The target is a (2Fe-2S)-binding protein from a Myxococcales bacterium.

Target sequence: MTDELNLTFLPDGEVVKVARGTKVLAAVLKAGRPIGYACRGLGVCVSCRVRIIGPTSTPSALERVQLATLDEPSAYRLACLCRLEGDASVRADYW

Starting nanobody, numbered sequentially along the chain: QVQLVESGGGLVQPGRSLRLSCAASGYISSINDAAWYRQAPGKQRELVASILSGGNTYYADSVKGRFTISRDNGKNTVYLQMNSLKPEDTAVYYCNVGFVPYWGQGTQVTVSS

Folding the sequences together gives this model.
């Protein structure tokens, strides 16, 4: 059996089950939520930025450089570069 | 690296209250989202409450009206006030703040008559 994780979408509380290691962008798209990904996951933009609570992959240098362009870099992860490692919650500022 | 230390758990009778604390070290800002999760034996970890950077809150249906999440302005501390505790609230409670990529050790809450 694969390890399943609960990903809770905030603020409404919808729960989607995903496999450990799932990229956050893929999980958000599976849930049918609007999300930007103008650079098509290349990690050179911040359109896929989300707020996450829970275990994830550690941000790479590429992700950290992009997040540093934001007013609140520590508030976000880039969904296209972030993989889930445990149960978590996610929201985008426009949901 | 941010470290998470949960405290405030214990053994209590049904109907009593506990207040859990979560201290986050490092440079995590109080403007990040924060949450409390819990895990009962043999169950998957579940989201209990979240306080969003703008101050809005979310609660799981099972705790709504009984639990209150809060945080201290300008401090790296998040609280969970748990009132009217029930045996089904028995679990290890974990906090998390922002994009911290791991769980702490948690704090055990046991509600038993």
């Amino acid at each position: 059996m694969t390890d399943e994780l609960n990903l809770t979408f905030l603020p409404d509380g919808e729960v989607v089950k995903v496999a450990r290691g799932t990229k956050v962008l893929a999980a958000v798209l599976k849930a049918g939520r609007p999300i930007g990904y103008a650079c098509r996951g290349l990690g050179v933009c911040v359109s896929c930025r989300v707020r996450i609570i829970g275990p994830t992959s550690t941000p790479s240098a590429l992700e950290r450089v992009q997040l540093a362009t934001l007013d609140e870099p520590s508030a976000y992860r880039l969904a296209c570069l972030c993989r889930l490692e445990g149960d978590a919650s996610v929201r985008a500022d426009y949901w | 690296q941010v470290q998470l230390v949960e405290s405030g758990g214990g053994l209590v009778q049904p109907g009593r209250s506990l207040r859990l604390s979560c201290a986050a070290s490092g440079y995590i800002s109080s403007i990040n989202d924060a949450a409390w999760y819990r895990q009962a034996p043999g169950k998957q970890r579940e989201l209990v409450a979240s306080i969003l950077s703008g101050g809005n809150t979310y609660y799981a249906d099972s705790v709504k009206g009984r639990f209150t999440i809060s945080r201290d302005n300008g401090k790296n501390t998040v609280y969970l006030q748990m009132n009217s505790l029930k045996p089904e609230d028995t679990a290890v409670y974990y906090c998390n703040v922002g994009f911290v990529p791991y769980w702490g050790q948690g704090t055990q809450v046991t509600v038993s008559s």

All structures and binding effects described here are computed predictions, not measurements.

## Step 1: position 52

The binder mutation p.Leu52Tyr replaces a CDR2 leucine that rests against target Arg91. The variant's predicted affinity increases, and it becomes the running best. Tyr52 reaches target Leu10, Arg51 and Ile53 as well as Arg91, so the larger ring probably helps by covering more surface. Binder Asp33 also switches its salt bridge from target Arg91 to Arg51.

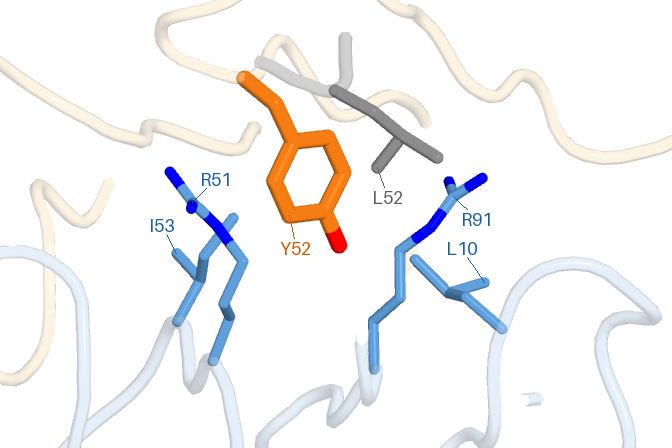
Binder p.Leu52Tyr (old side chain gray, new orange) beside target Leu10, Arg51, Ile53 and Arg91 (blue). The close-ups each come from a single predicted structure, whose polar contacts are dashed; the description keeps to bonds found in a majority of the models.

## Step 2: positions 33, 53, 96 and 101

This step combines p.Asp33Asn, p.Ser53Asp, p.Asn96Met and p.Pro101Ala. Binder Asp33 pairs with target Arg51, Ser53 hydrogen-bonds to target Arg51 and Glu72, and in CDR3, Asn96 touches target Gly54 while Pro101 grazes target Pro55 and Thr56. In prediction, the variant performs far worse than the running best. No reliable pose emerges. Placing an acid near target Glu72 may contribute, but the mutations cannot be separated.

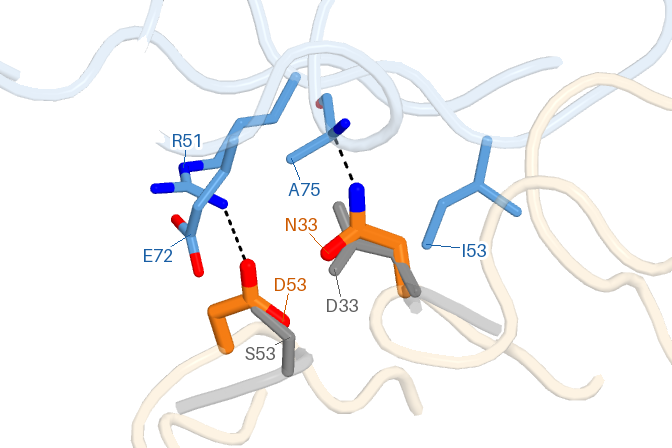
Binder p.Asp33Asn and p.Ser53Asp with target Arg51, Ile53 and Glu72.

## Step 3: positions 53, 58 and 99

With p.Ser53Arg come p.Tyr58Phe, where CDR2 meets target Leu10 and Gly13, and p.Phe99Gln, where a CDR3 ring lies against target Thr56, Pro59 and Arg77. The modelled interface is likely worse than the running best's. Arg53 forms a salt bridge with target Glu72 but loses the bond to Arg51, and Phe58 keeps both neighbours. Gln99 bonds to the target Ile52 backbone but leaves Pro59. The new polar contacts apparently do not repay those losses.

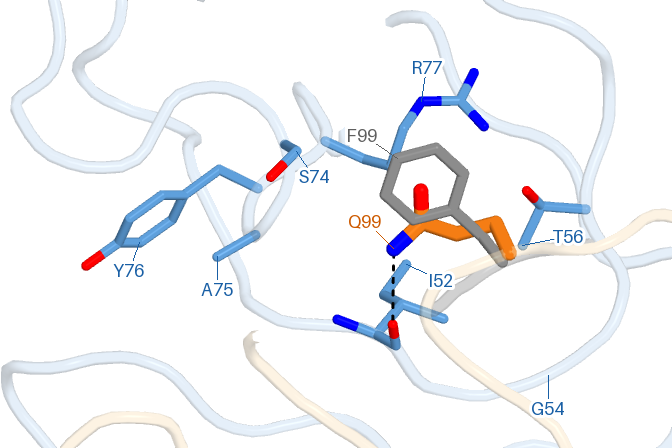
Binder p.Phe99Gln with target Ile52, Thr56 and Arg77.

## Step 4: positions 50, 58 and 96

Here p.Ser50Asp changes a CDR2 residue that skims target Leu10, Ile53 and Ser89, p.Tyr58Ala removes the ring on target Leu10, and p.Asn96Leu alters the contact with target Gly54. Introduce these and the prediction is a steep decline in binding. The complex cannot be placed with confidence. Lost aromatic packing and a charge beside hydrophobic residues are both plausible causes.

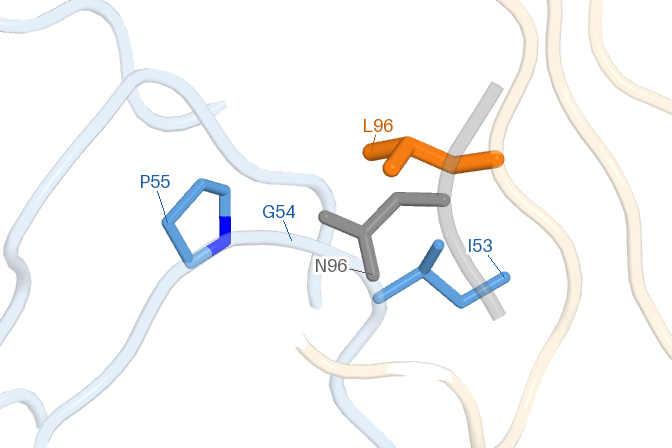
Binder p.Asn96Leu with target Ile53, Gly54 and Pro55.

## Step 5: position 32

In CDR1, p.Asn32Asp changes a residue hydrogen-bonded to target Ser74. Computed binding is essentially unaltered, and the mutation is not kept. Aspartate retains the bond, presumably because it has a similar shape and can also accept a hydrogen bond.

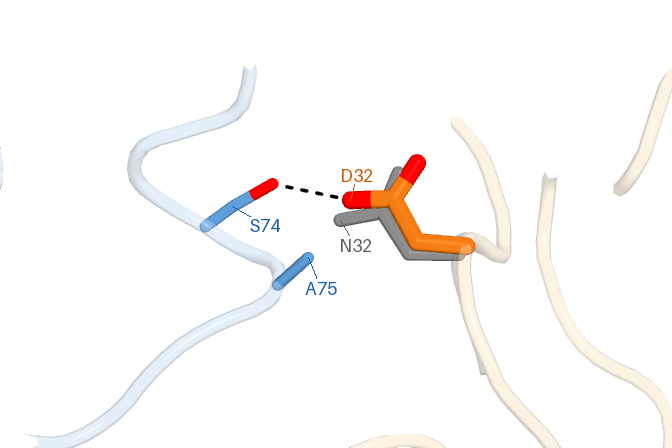
Binder p.Asn32Asp with target Ser74 and Ala75.

## Step 6: positions 58, 98, 99 and 102

This step joins p.Tyr58Phe to p.Gly98Ser, p.Phe99Ile and p.Tyr102Ala in CDR3. Besides the ring contacts at 58 and 99, these affect Gly98's backbone bond to target Gly54 and Tyr102's light touch on target Pro55. If they go ahead, the running best is predicted to remain the far better binder. There is no dependable pose to inspect, though replacing glycine may restrict a loop that binds through its backbone.

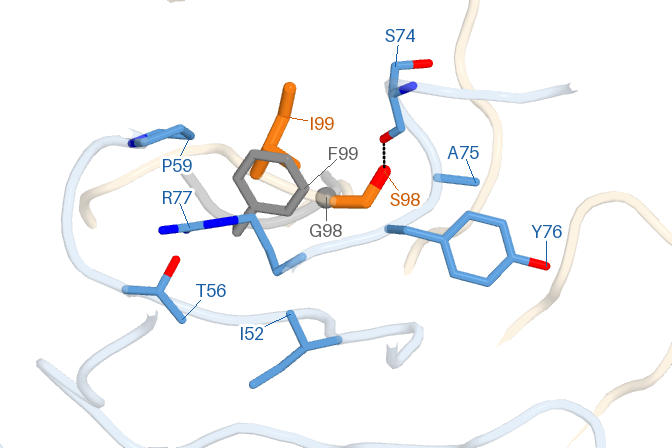
Binder p.Phe99Ile and p.Gly98Ser with target Thr56, Pro59 and Arg77.

## Step 7: position 99

On its own, p.Phe99Gly removes the ring lying on target Thr56, Pro59 and Arg77. Predicted affinity decreases. Gly99 makes no stable contact, and binder Ser53 and Gly98 lose their hydrogen bonds, although Asn96 gains contacts with target Ile53 and the Gly54 backbone. In this background, the ring seems to steady the wider interface.

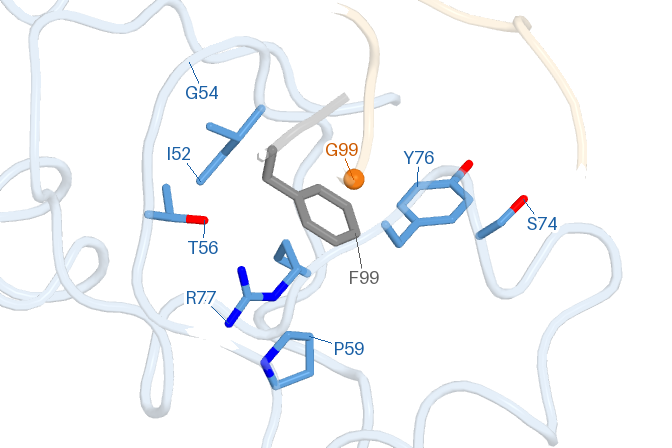
Binder p.Phe99Gly with target Thr56, Pro59 and Arg77.

## Step 8: position 53

The mutation p.Ser53Asn enlarges the residue bonded to target Arg51 and Glu72. The variant is predicted to perform on par with the running best and is set aside. Asn53 holds only Glu72, suggesting that both bonds are not needed.

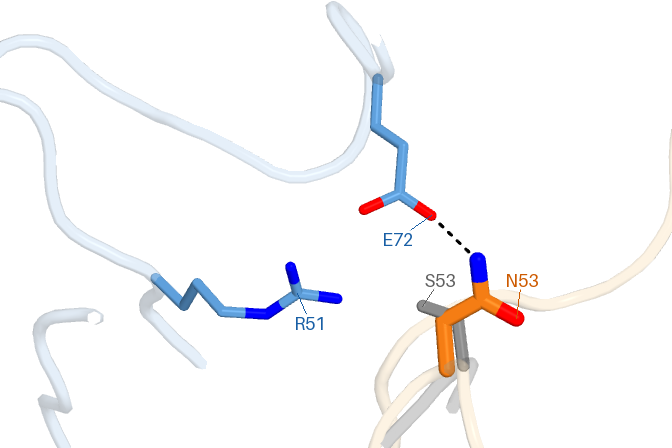
Binder p.Ser53Asn with target Arg51 and Glu72.

## Step 9: positions 52, 96, 98 and 99

Here p.Tyr52Arg replaces the ring spanning target Leu10, Arg51, Ile53 and Arg91, while p.Asn96Val, p.Gly98Glu and p.Phe99Ile rework the CDR3 contacts with target Gly54, Thr56, Pro59 and Arg77. The computed interface is likely far worse than the running best's. No convincing pose is found. Arg52 could be repelled by the two target arginines, but the CDR3 changes may matter as much.

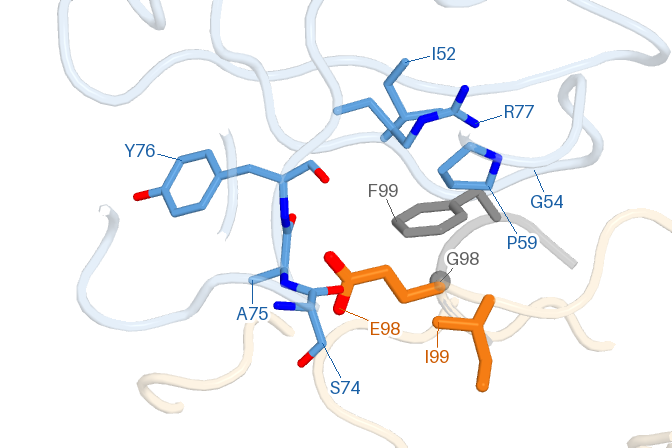
Binder p.Phe99Ile and p.Gly98Glu, laid onto the earlier design's pose, with target Gly54, Pro59 and Arg77.

## Step 10: positions 54, 99 and 100

This step combines p.Gly54Asp, at a CDR2 position with no stable contact, p.Phe99Gly, and p.Val100Thr, whose valine brushes target Gly54 to Thr56. Introduce them and the prediction is improved binding, so all three enter the running best. Asp54 forms a salt bridge with target Arg91, while Gly99 and Thr100 make only glancing contact. Since p.Phe99Gly alone was unfavorable, the new charge pair is the likeliest explanation, though it is not tested separately.

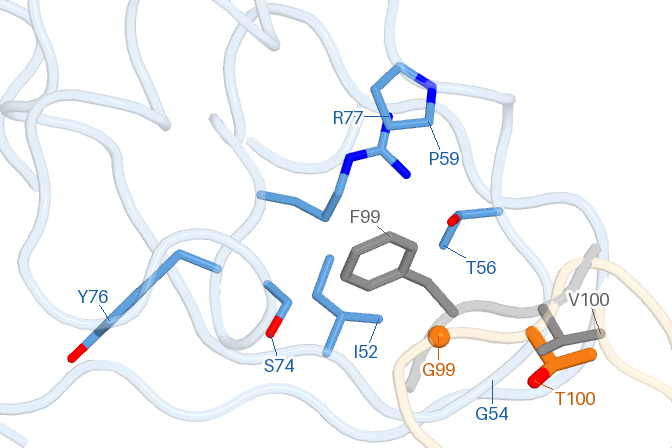
Binder p.Phe99Gly and p.Val100Thr with target Gly54, Thr56, Pro59 and Arg77.

## Step 11: position 53

The mutation p.Ser53Thr adds a methyl group beside the hydroxyl bonded to target Arg51 and Glu72. Computed binding is about the same, and serine stays. Thr53 retains only the Arg51 bond, the reverse of Asn53, so a small neutral polar residue with either partner appears sufficient.

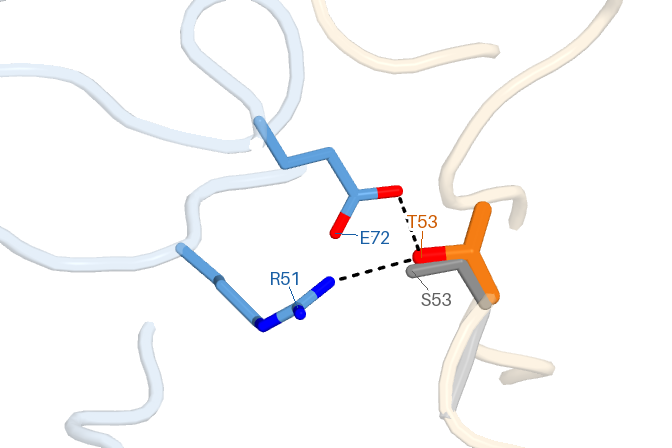
Binder p.Ser53Thr with target Arg51 and Glu72.

## Step 12: positions 32, 33, 54 and 56

Together, p.Asn32Gln lengthens the partner of target Ser74, p.Asp33Ala and p.Asp54Tyr remove the acids paired with target Arg51 and Arg91, and p.Asn56Gln changes a CDR2 contact with Arg91. If these go ahead, the running best is expected to bind far better. The variant has no trustworthy pose, perhaps because both target arginines lose their salt-bridge partners at once.

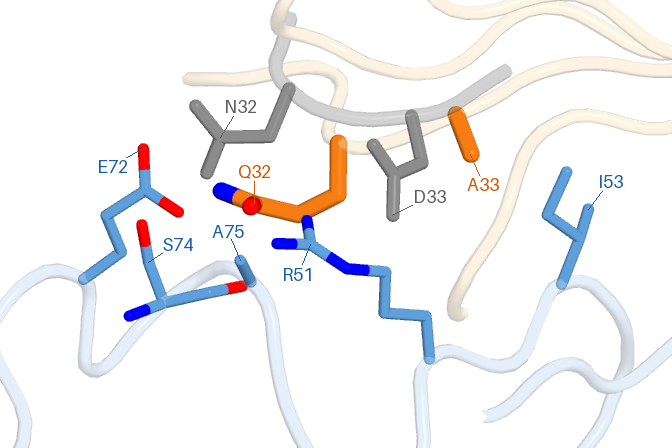
Binder p.Asp33Ala and p.Asn32Gln with target Arg51, Ile53 and Ser74.

## Step 13: positions 32, 33, 52 and 56

This step brings p.Asn32Asp beside target Ser74, p.Asp33Gly at the salt bridge to target Arg51, p.Tyr52Leu at the ring over target Leu10 and Ile53, and p.Asn56Met beside target Arg91. Predicted affinity increases, and all four are carried forward.

Asp32 adds a backbone bond to target Ser74, Leu52 nestles against target Leu10, Ile52, Ile53 and Ser89, and Met56 lies on target Pro11 and Arg91. Gly33 hardly makes contact, but binder Asp54 now pairs with both target arginines, which may make Asp33 dispensable. The gain belongs to the combination, and p.Asn32Asp alone was neutral earlier.

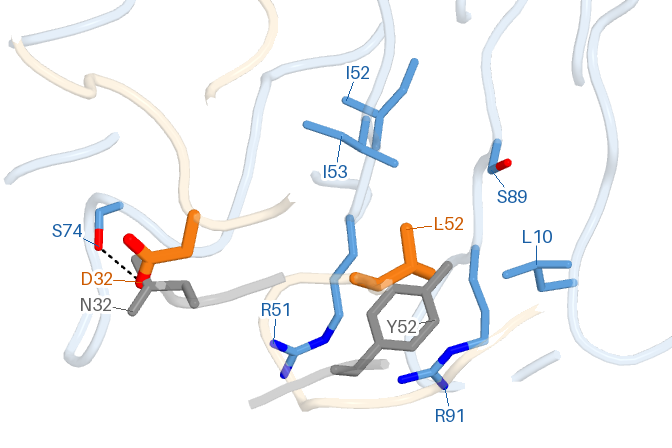
Binder p.Tyr52Leu and p.Asn32Asp with target Leu10, Ile52, Ile53, Ser74 and Ser89.

## Step 14: positions 32, 52, 54 and 58

Here p.Asp32Tyr replaces the partner of target Ser74, p.Leu52Tyr restores the ring near target Ile53, p.Asp54Thr removes the acid between the target arginines, and p.Tyr58Asn removes the ring on target Thr8 and Leu10. The variant is predicted to perform far worse than the running best. Its pose is unresolved. Tyr52 helped earlier, so suspicion falls on the other mutations or the changed surroundings.

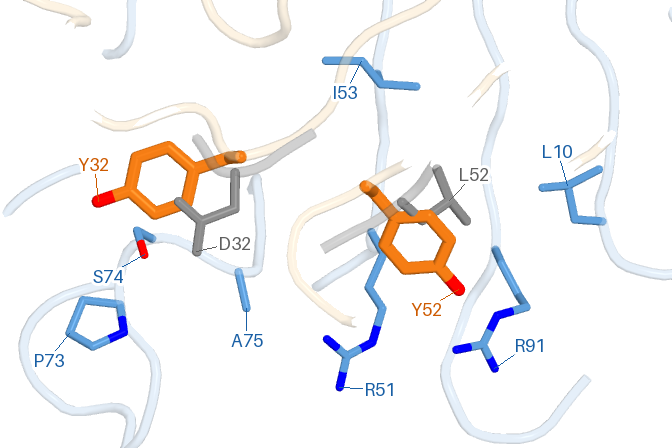
Binder p.Leu52Tyr and p.Asp32Tyr, laid onto the earlier design's pose, with target Leu10, Ile53 and Ser74.

## Step 15: position 100

The mutation p.Thr100Arg changes a residue that only grazes target Pro55 and Thr56. The modelled interface is likely worse than the running best's. Arg100 remains peripheral, and binder Leu52 loses contact with target Ile52. These small shifts do not clearly explain the decline.

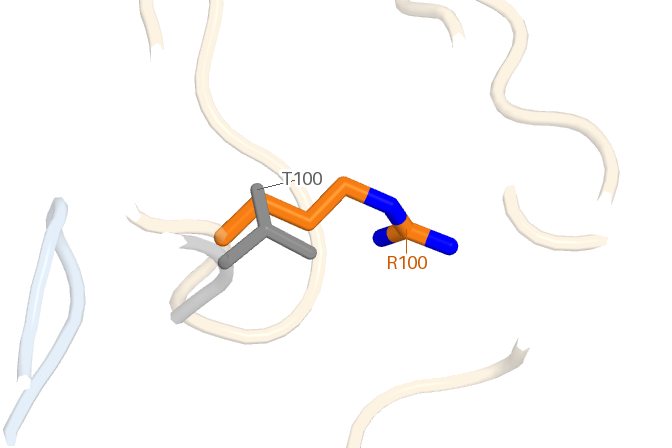
Binder p.Thr100Arg, with no target residue close enough to be drawn.

## Step 16: positions 32, 33, 54 and 99

Here p.Asp32Lys reverses the charge beside target Ser74, p.Gly33Asp restores an acid near target Ile53, p.Asp54Gly removes the double salt bridge, and p.Gly99Phe replaces a glycine whose backbone now bonds to target Thr56. Introduce these and predicted binding declines sharply. No pose is well supported. Asp33 and Phe99 worked in earlier designs but do not rescue this one, which suggests that their value depends on context.

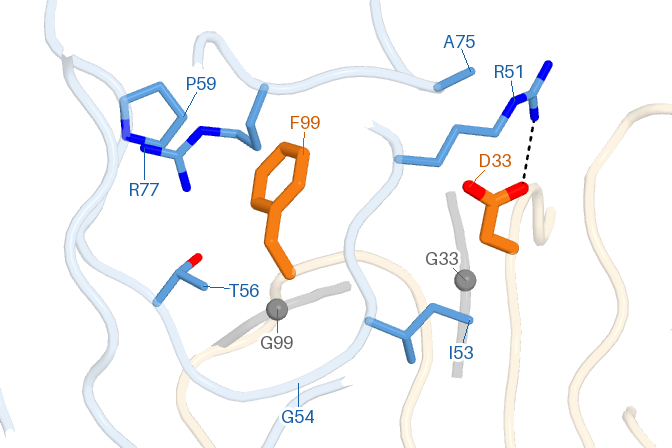
Binder p.Gly99Phe and p.Gly33Asp with target Arg51, Ile53, Thr56 and Arg77.

## What the predictions favor

The best design overall comes from step 13. It carries p.Asn32Asp, p.Asp33Gly, p.Gly54Asp, p.Asn56Met, p.Phe99Gly and p.Val100Thr, with Leu52 restored. Its predicted binding is far better than the start's, with moderate confidence in the interface.

Final sequence: QVQLVESGGGLVQPGRSLRLSCAASGYISSIDGAAWYRQAPGKQRELVASILSDGMTYYADSVKGRFTISRDNGKNTVYLQMNSLKPEDTAVYYCNVGGTPYWGQGTQVTVSS

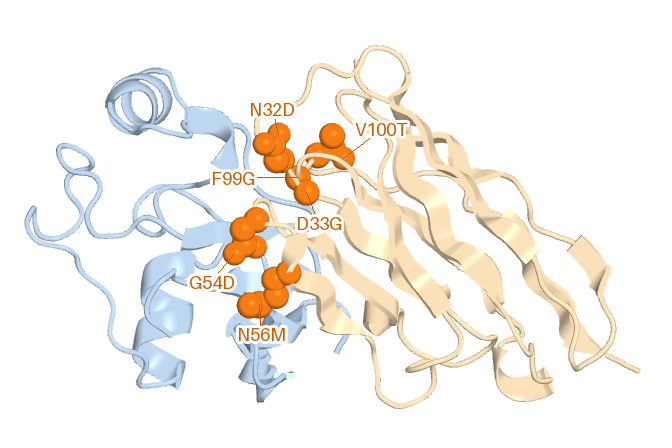
The whole final complex, with the target pale blue, the binder pale orange and side chains that differ from the start as orange spheres.

The predictions favor an acid facing target Arg51 and Arg91, supplied here by binder Asp54 despite nearby target Asp93. They also favor hydrophobic cover over target Leu10, Pro11 and Ile53, from leucine or tyrosine at binder position 52 depending on context, methionine at 56 and an aromatic ring at 58.

Binder position 32 suits aspartate or asparagine for target Ser74, and 53 accepts serine, threonine or asparagine. CDR3 follows target Gly54 to Thr56 through Asn96 and the Gly99 backbone, while framework Tyr37 and Trp103 rest on target Asp87 and Pro55.

The predictions argue against arginine at binder position 100 and against removing Phe99 without compensating changes. Less certainly, because the evidence comes from combined mutations, avoid leaving the target arginines without an acid, charging binder positions 52 or 53, removing the ring at 58, or replacing Asn96 or Gly98.